The target was a bacterial DUF4375 domain-containing protein, possibly just one domain of it. The site was a mostly helical surface mixing hydrophobic side chains with acidic residues and several lysines, and the binder was a nanobody.

Target sequence: MQLQNEKMANYAFLIDMYEDSYFPDDLVKKGENILIALCQKIELTQPKTLAELYVLTHATTDQFNELQEEFWEKESEIETAAREAIAHDFDVIAGAYGFADADIEELIATRDW

Starting nanobody: EVQLVESGGGVVQPGGSLRLSCAASGFILSDGTSYWYRQAAGIERELIASISRSGRTAYVDSVKGRFTISRDNSENTMYLQMNSLRAEDTGLYYCASDKFDRDTWYSPLAYWGQGTLVTVSS

Structure prediction before any mutation:
């Protein structure tokens, strides 16, 4: 589905993970789709407050928690480099939708990685 | 056919409690994330709570500590227990769910209920 936000429609999600062969491309694609879905939820429901945004990002972070098991099955892992790539993209998303003051640690607070 | 049906809304005094139900048919709630939204008159719809596939919950600050989202997988039903209700909680409450299929990818907020009305009034 096409994103309406111009910055996010042209954004290269999880680029550092795609460029690192340690992360299977098909699993990075699943992570990208999780982030695109977050953008779609924001566009569909237009959260007005950081509290609303964090409910969405906590739910999205939980999807990455579930994806971690698939990484493990392919002898990979969401580790420090992946965490930084994912956290960066959450922060970019928050900023693109008007939440530049979002706390990056809160965006991913429900992570198990 | 896919349906989400809310029930349990009504009129209650400030400080009172209500329990909302969201019964799903045609798909399995626990395959994805489910949500409660609310909408007061003249205001845009507000996300208030979510429950993930694994059962992890999240809440906006205005309801945290007062509302509890839960899911009964054997009944394919999600609940919202609302305690210490305030006038500002008045509104139409919707449940929503993502569509997740391992073969066809994630479709966010694909399914919505019709809403159940909660009125907090003395």
């Amino acid at each position: 589905m096409q994103l309406q936000n111009e910055k996010m429609a042209n954004y290269a999600f999880l680029i550092d993970m795609y460029e690192d062969s340690y992360f299977p491309d098909d699993l990075v694609k699943k992570g990208e789709n999780i982030l695109i879905a977050l953008c779609q939820k924001i566009e569909l429901t237009q959260p007005k407050t950081l509290a609303e945004l964090y409910v969405l990002t906590h739910a999205t972070t939980d999807q990455f928690n579930e994806l971690q098991e698939e990484f493990w099955e392919k002898e990979s892992e969401i580790e420090t480099a992946a965490r930084e790539a994912i956290a960066h993209d959450f922060d970019v998303i928050a900023g693109a939708y008007g939440f530049a003051d979002a706390d990056i640690e809160e965006l991913i607070a429900t992570r198990d990685w | 056919e896919v349906q989400l049906v809310e029930s349990g809304g009504g009129v209650v005094q400030p400080g009172g409690s209500l329990r909302l139900s969201c019964a799903a048919s045609g798909f399995i709630l626990s395959d994805g994330t489910s949500y409660w939204y609310r909408q007061a008159a003249g205001i845009e719809r507000e996300l208030i709570a979510s429950i993930s596939r694994s059962g992890r919950t999240a809440y906006v600050d205005s309801v945290k500590g007062r509302f509890t989202i839960s899911r009964d997988n054997s009944e394919n039903t999600m609940y919202l227990q609302m305690n210490s209700l305030r006038a500002e909680d008045t509104g139409l409450y919707y449940c929503a769910s993502d569509k997740f299929d391992r073969d066809t990818w994630y479709s966010p907020l694909a399914y919505w209920g019709q809403g159940t009305l909660v009125t907090v009034s003395s």

Each mutant carried one replacement and was compared with the incumbent, the best design up to that point. However plausible they look, the structures and binding effects described here were all computed, and none was measured.

## R53A

Arg53, in the nanobody's CDR2, lay against target Glu66 and formed a salt bridge with it. The alanine mutant ranked about the same and was not kept. Ala53 hardly reached Glu66, and binder Tyr106 lost its hydrogen bond to target Gln63, suggesting that neither interaction was worth much here.

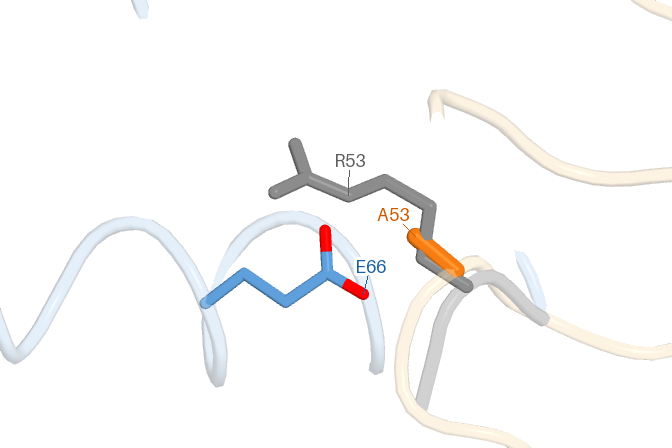
R53A beside target Glu66, with the old side chain gray, the new one orange and target residues blue. These views use one predicted model apiece and draw its polar contacts as dashes; the text counts only contacts that most of the models share.

## S50F

Ser50 in CDR2 only grazed target Val55 and Ala59. With phenylalanine there, predicted affinity fell sharply. The complex could not be modelled with confidence, so crowding by the ring was only a guess at the cause.

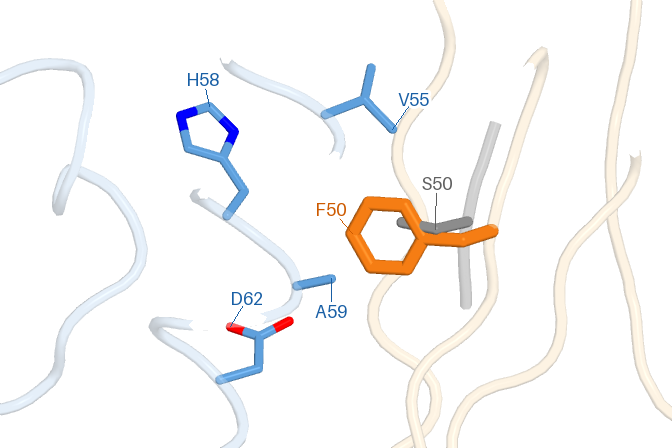
S50F with target Val55, His58, Ala59 and Asp62.

## Y35Q

Tyr35 in CDR1 hydrogen-bonded to target Lys41. The glutamine mutant was predicted to bind worse and gave no reliable binding geometry. Glutamine can also form hydrogen bonds, but perhaps lacked the ring's reach and rigidity.

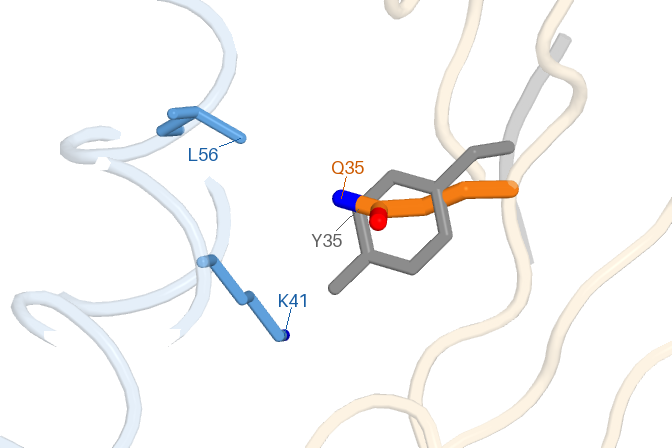
Y35Q with target Lys41 and Leu56.

## W105S

Trp105 in CDR3 rested against target Asn33. Replacing it with serine left predicted affinity essentially unchanged, and the incumbent stayed. Ser105 made no consistent target contact, implying that the indole contributed little in the starting design.

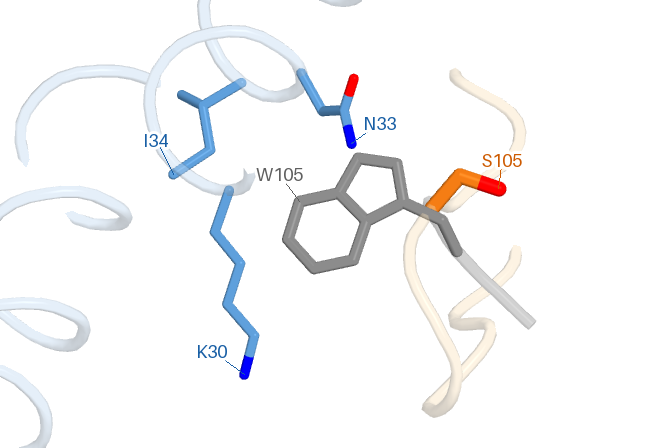
W105S with target Lys30, Asn33 and Ile34.

## S54Y

Ser54 in CDR2 made only glancing contact with target Glu66. The tyrosine mutant ranked far lower. No trustworthy pose emerged to explain this, though the loop may have had no room for a large ring.

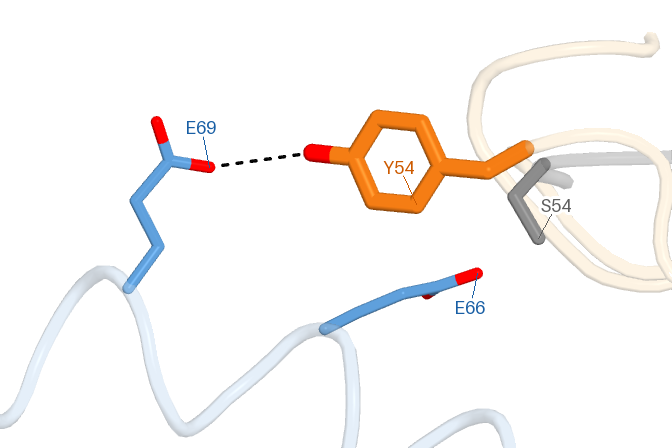
S54Y with target Glu66 and Glu69.

## D98W

Asp98 in CDR3 formed a salt bridge with target Lys41. Predicted affinity was lower with tryptophan, and the nanobody's placement became uncertain. Losing the charge pair, adding bulk, or both could have been responsible.

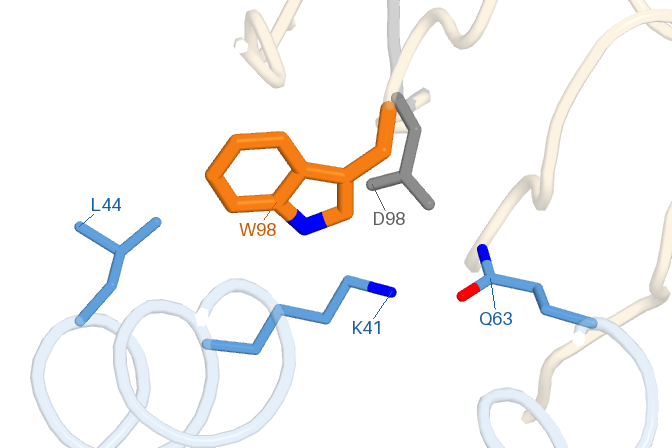
D98W with target Lys41, Leu44 and Gln63.

## T33S

Thr33 in CDR1 brushed target Ala59 and Gln63. The serine mutant ranked about level with the incumbent and was set aside. Ser33 still grazed Ala59, while binder Tyr106 lost its hydrogen bond to target Lys41. Threonine's methyl group appeared dispensable.

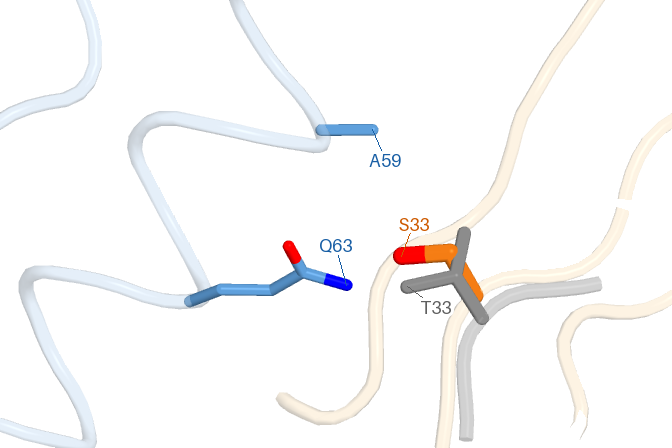
T33S with target Ala59 and Gln63.

## W105F

Phenylalanine replaced the CDR3 tryptophan that leaned on target Asn33. Predicted affinity hardly moved, and tryptophan was retained. Phe105 contacted Asn33 and Ile34, but binder Tyr106 lost its packing against target Ala37 and its hydrogen bonds to Lys41 and Gln63. The gains and losses may have cancelled.

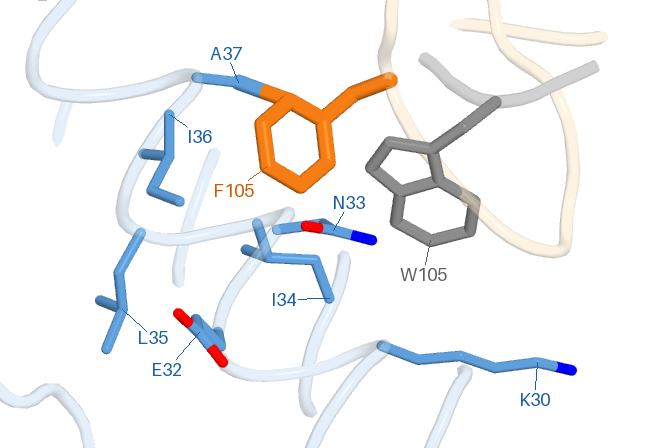
W105F, with the old binder laid onto the new pose, near target Lys30, Asn33, Ile34 and Ala37.

## Y106V

Tyr106 in CDR3 lay against target Ala37, Lys41 and Gln63, hydrogen-bonding to the latter two. The valine mutant was predicted to bind far better and became the incumbent.

Val106 sat against target Ile34, Ala37 and Gln63, and its neighbours gained hydrogen bonds: binder Asp98 to target Gln63, the backbone of binder Thr104 to target Asn33, and binder Trp105 to the Gln63 backbone. Trp105 also stopped resting on Asn33. The compact hydrophobic side chain probably suited this patch and let the whole loop settle differently.

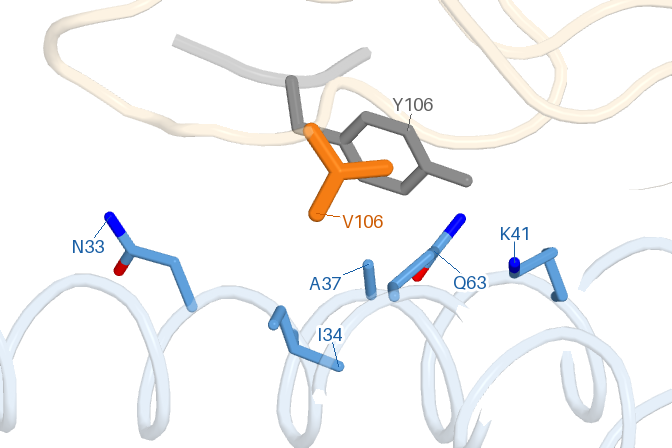
Y106V with target Asn33, Ile34, Ala37, Lys41 and Gln63.

## S50W

On the Y106V background, CDR2 Ser50 still only skimmed target Val55 and Ala59. With tryptophan, the modelled interface deteriorated badly.

Trp50 contacted target Val55, His58, Ala59 and Asp62 and hydrogen-bonded to the Val55 backbone, while binder Trp112 reached target Leu44. However, binder Leu47 lost its backbone hydrogen bond to target Glu52, and binder Ala58 and Val60 came off target Val55 and Ala51, respectively. As suspected for phenylalanine, bulk here probably wedged the surfaces apart.

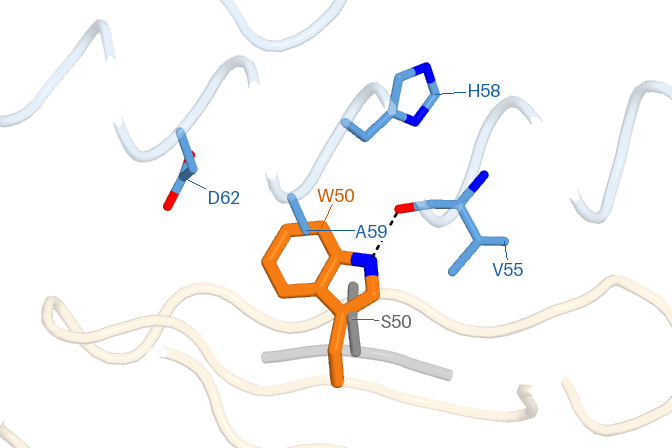
S50W with target Val55, His58, Ala59 and Asp62.

## V106G

Glycine removed the CDR3 Val106 side chain that touched target Ile34, Ala37 and Gln63. Predicted affinity fell, and Gly106 scarcely reached Ala37. Binder Asp98 and Trp105 lost their hydrogen bonds to Gln63, and binder Arg102 its salt bridge to target Glu70, although Trp105 now leaned on Gln63 and binder Arg53 paired with target Glu66. Taken with tyrosine, this suggested that an intermediate size best positioned the loop.

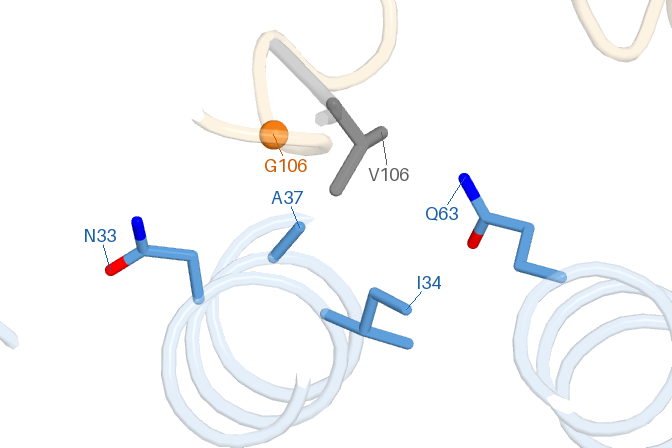
V106G with target Asn33, Ile34, Ala37 and Gln63.

## T33V

Valine swapped a methyl for the hydroxyl of CDR1 Thr33, a residue in faint contact with target Ala59 and Gln63. The mutant ranked far lower. Val33 pressed more closely on both, but binder Asp98 lost its hydrogen bond to Gln63, and binder Arg102 its links to target Lys30 and Glu70. Since serine had been tolerated in the starting design, the hydroxyl seemed to be what mattered.

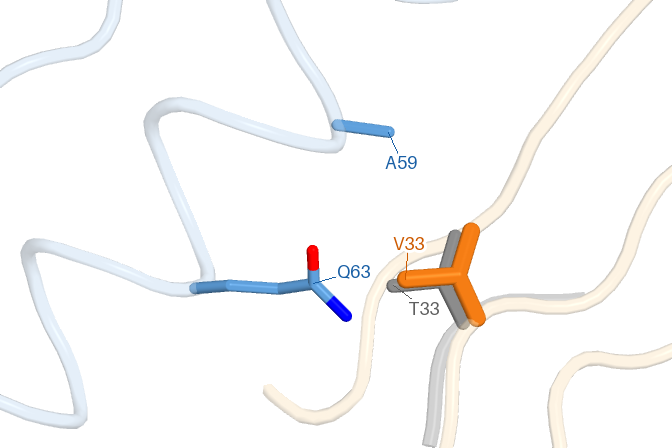
T33V with target Ala59 and Gln63.

## R102Y

Arg102 in CDR3 made a salt bridge to target Glu70 and, through its backbone, a hydrogen bond to target Lys30. The tyrosine mutant was predicted to bind worse. Tyr102 merely brushed Lys30, and binder Asp98 and Trp105 lost their hydrogen bonds to target Gln63, suggesting a disturbance that spread along the loop.

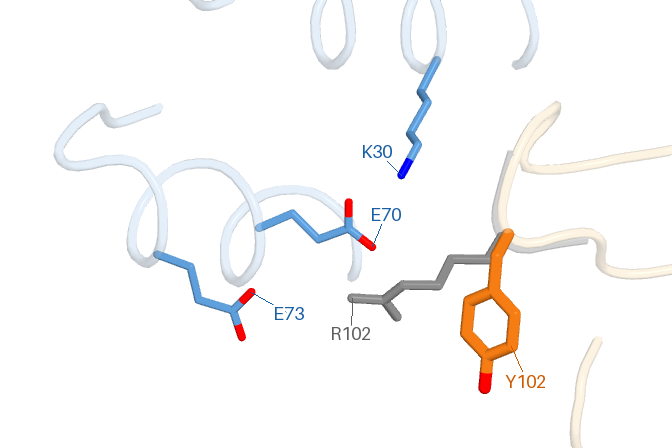
R102Y with target Lys30, Glu70 and Glu73.

## Y35K

Lysine replaced CDR1 Tyr35, a hydrogen-bond partner of target Lys41. Predicted affinity was far lower, with no dependable pose. Repulsion between the lysines may have compounded the loss of the ring, which glutamine had also lacked.

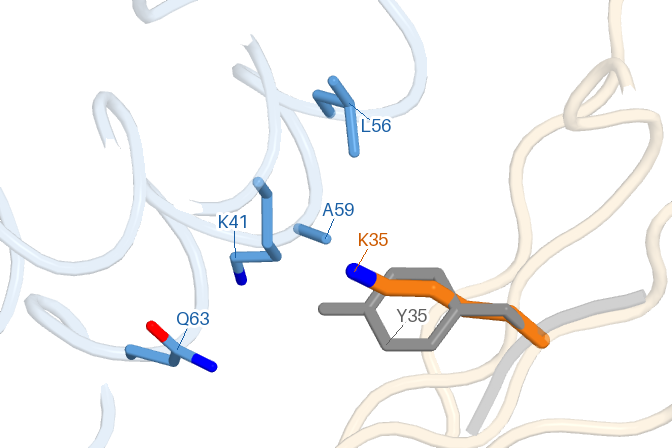
Y35K laid onto the earlier design's pose, with target Lys41, Leu56, Ala59 and Gln63.

## D98E

CDR3 Asp98 held a salt bridge to target Lys41 and a hydrogen bond to target Gln63. With glutamate, predicted affinity rose, and this replacement joined Y106V in the incumbent.

Glu98 gave up the Gln63 bond but kept the salt bridge and also packed against Lys41. Binder Tyr35 traded its Lys41 hydrogen bond for contact with target Leu56, binder Leu47 settled against target Glu52, and binder Arg53 paired with target Glu66. Binder Arg102 lost its bonds to target Lys30 and Glu70. The longer acid probably preserved the charge pair while allowing a better overall fit.

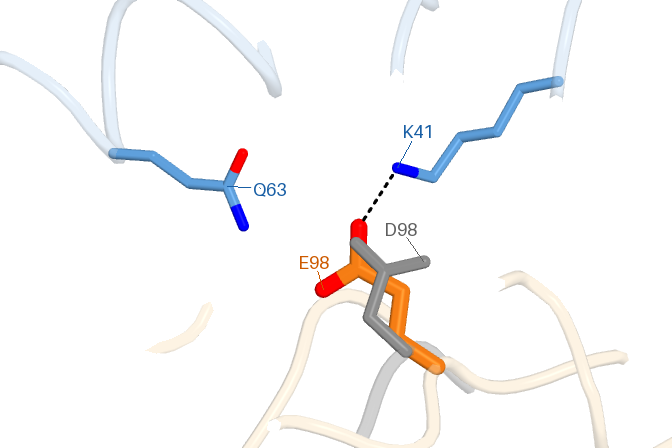
D98E with target Lys41 and Gln63.

## S52A

Ser52 in CDR2 touched target Asp62 and hydrogen-bonded to it. The alanine mutant was predicted to bind about equally well and was not adopted. Ala52 kept the packing without the bond, and binder Arg56 lost its hydrogen bond to the backbone of target Thr110. Both bonds may have gained little over bonding to water.

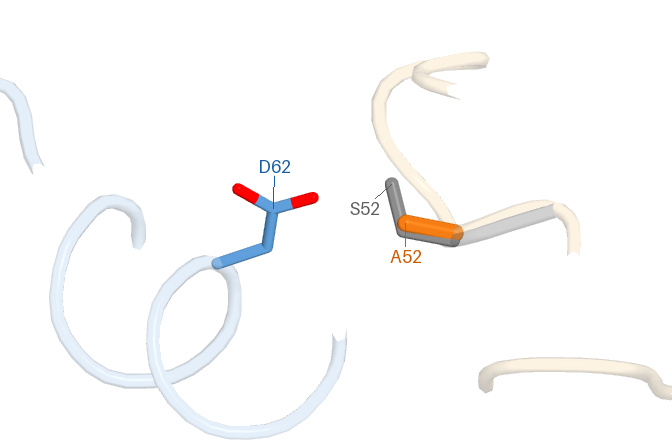
S52A with target Asp62.

## S34T

Ser34 in CDR1 had no persistent contact with the target. The threonine mutant ranked much the same, leaving the incumbent in place. Thr34 made no lasting contact either, so its extra methyl presumably lay outside the interface.

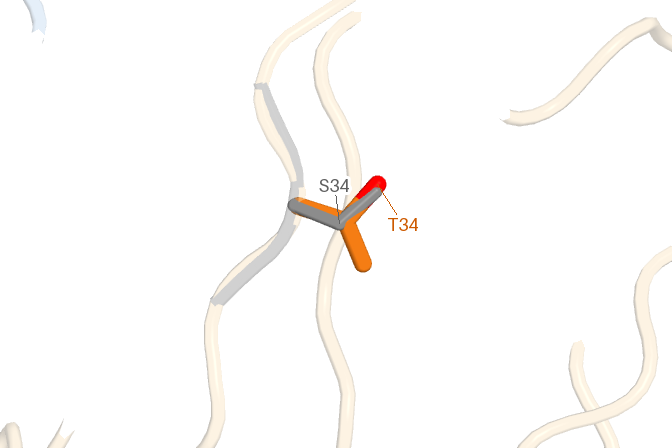
S34T, with no target residue close enough to be drawn.

## W105T

By now, CDR3 Trp105 lay among target Lys30, Ile34, Gln63, Glu66, Leu67 and Glu70, and hydrogen-bonded to Glu70. With threonine, predicted affinity fell steeply.

Thr105 only grazed target Asn33. At target Lys41, binder Glu98 lost its packing and binder Ser107 its backbone hydrogen bond, although binder Tyr35 regained its bond. Binder Leu47 also stopped packing against target Glu52. Serine had been tolerated here in the starting design, so the indole apparently became an anchor only after the loop's contacts rearranged.

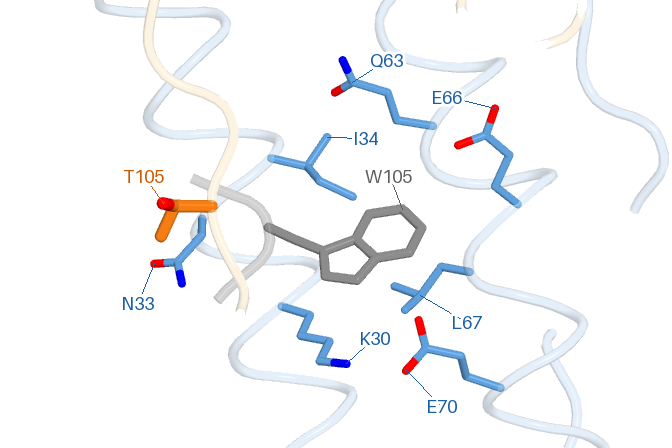
W105T with target Lys30, Asn33, Ile34, Gln63, Glu66, Leu67 and Glu70.

## A58Y

Ala58 in CDR2 sat against target Val55. Tyrosine left predicted affinity about where it was and was not carried forward. Tyr58 touched target Val55, His58, Asp62 and Thr110 and hydrogen-bonded to Asp62, while binder Trp112 met target Leu44. The contacts did not explain why these additions brought no benefit.

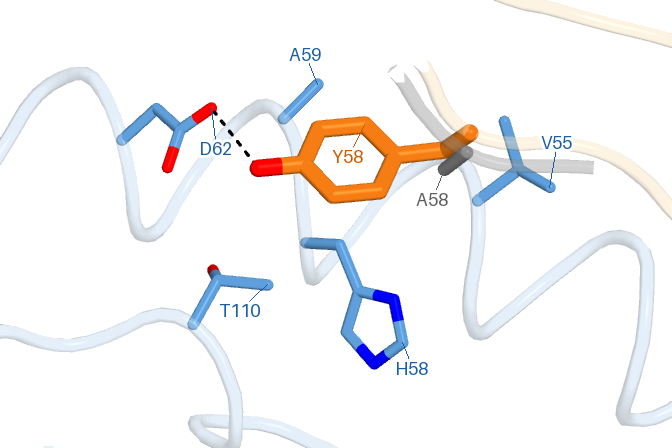
A58Y with target Val55, His58, Ala59, Asp62 and Thr110.

## The design and its lessons

The best design carried Y106V and D98E. It was predicted to bind far better than the start, with a confidently modelled interface.

Final sequence: EVQLVESGGGVVQPGGSLRLSCAASGFILSDGTSYWYRQAAGIERELIASISRSGRTAYVDSVKGRFTISRDNSENTMYLQMNSLRAEDTGLYYCASEKFDRDTWVSPLAYWGQGTLVTVSS

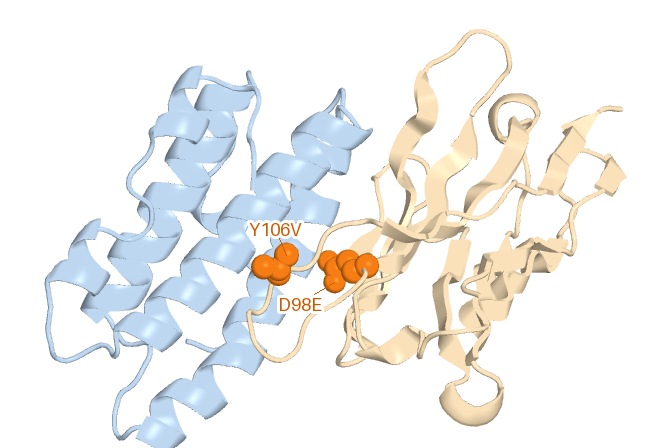
The final complex, with the target pale blue, the binder pale orange and side chains that differ from the start as orange spheres.

The predictions favored an interface built around the binder's CDR3: a compact hydrophobic residue at 106, an acid at 98 (preferably glutamate) paired with target Lys41, and, with those in place, tryptophan at 105 beside target Ile34, Leu67 and Glu70. They also favored keeping binder Tyr35, a small hydroxyl-bearing residue at 33, and arginine over tyrosine at 102. Framework Leu47 covered target Val55 and Leu56, but was never varied.

Binder positions 34, 52, 53 and 58 tolerated the replacements tried. The predictions argued against large aromatics at 50, 54 or 98, lysine or glutamine at 35, valine at 33 and glycine at 106. Overall, they favored side chains that let the surrounding interface fit, and extra contacts at a single position were no guarantee of higher predicted affinity.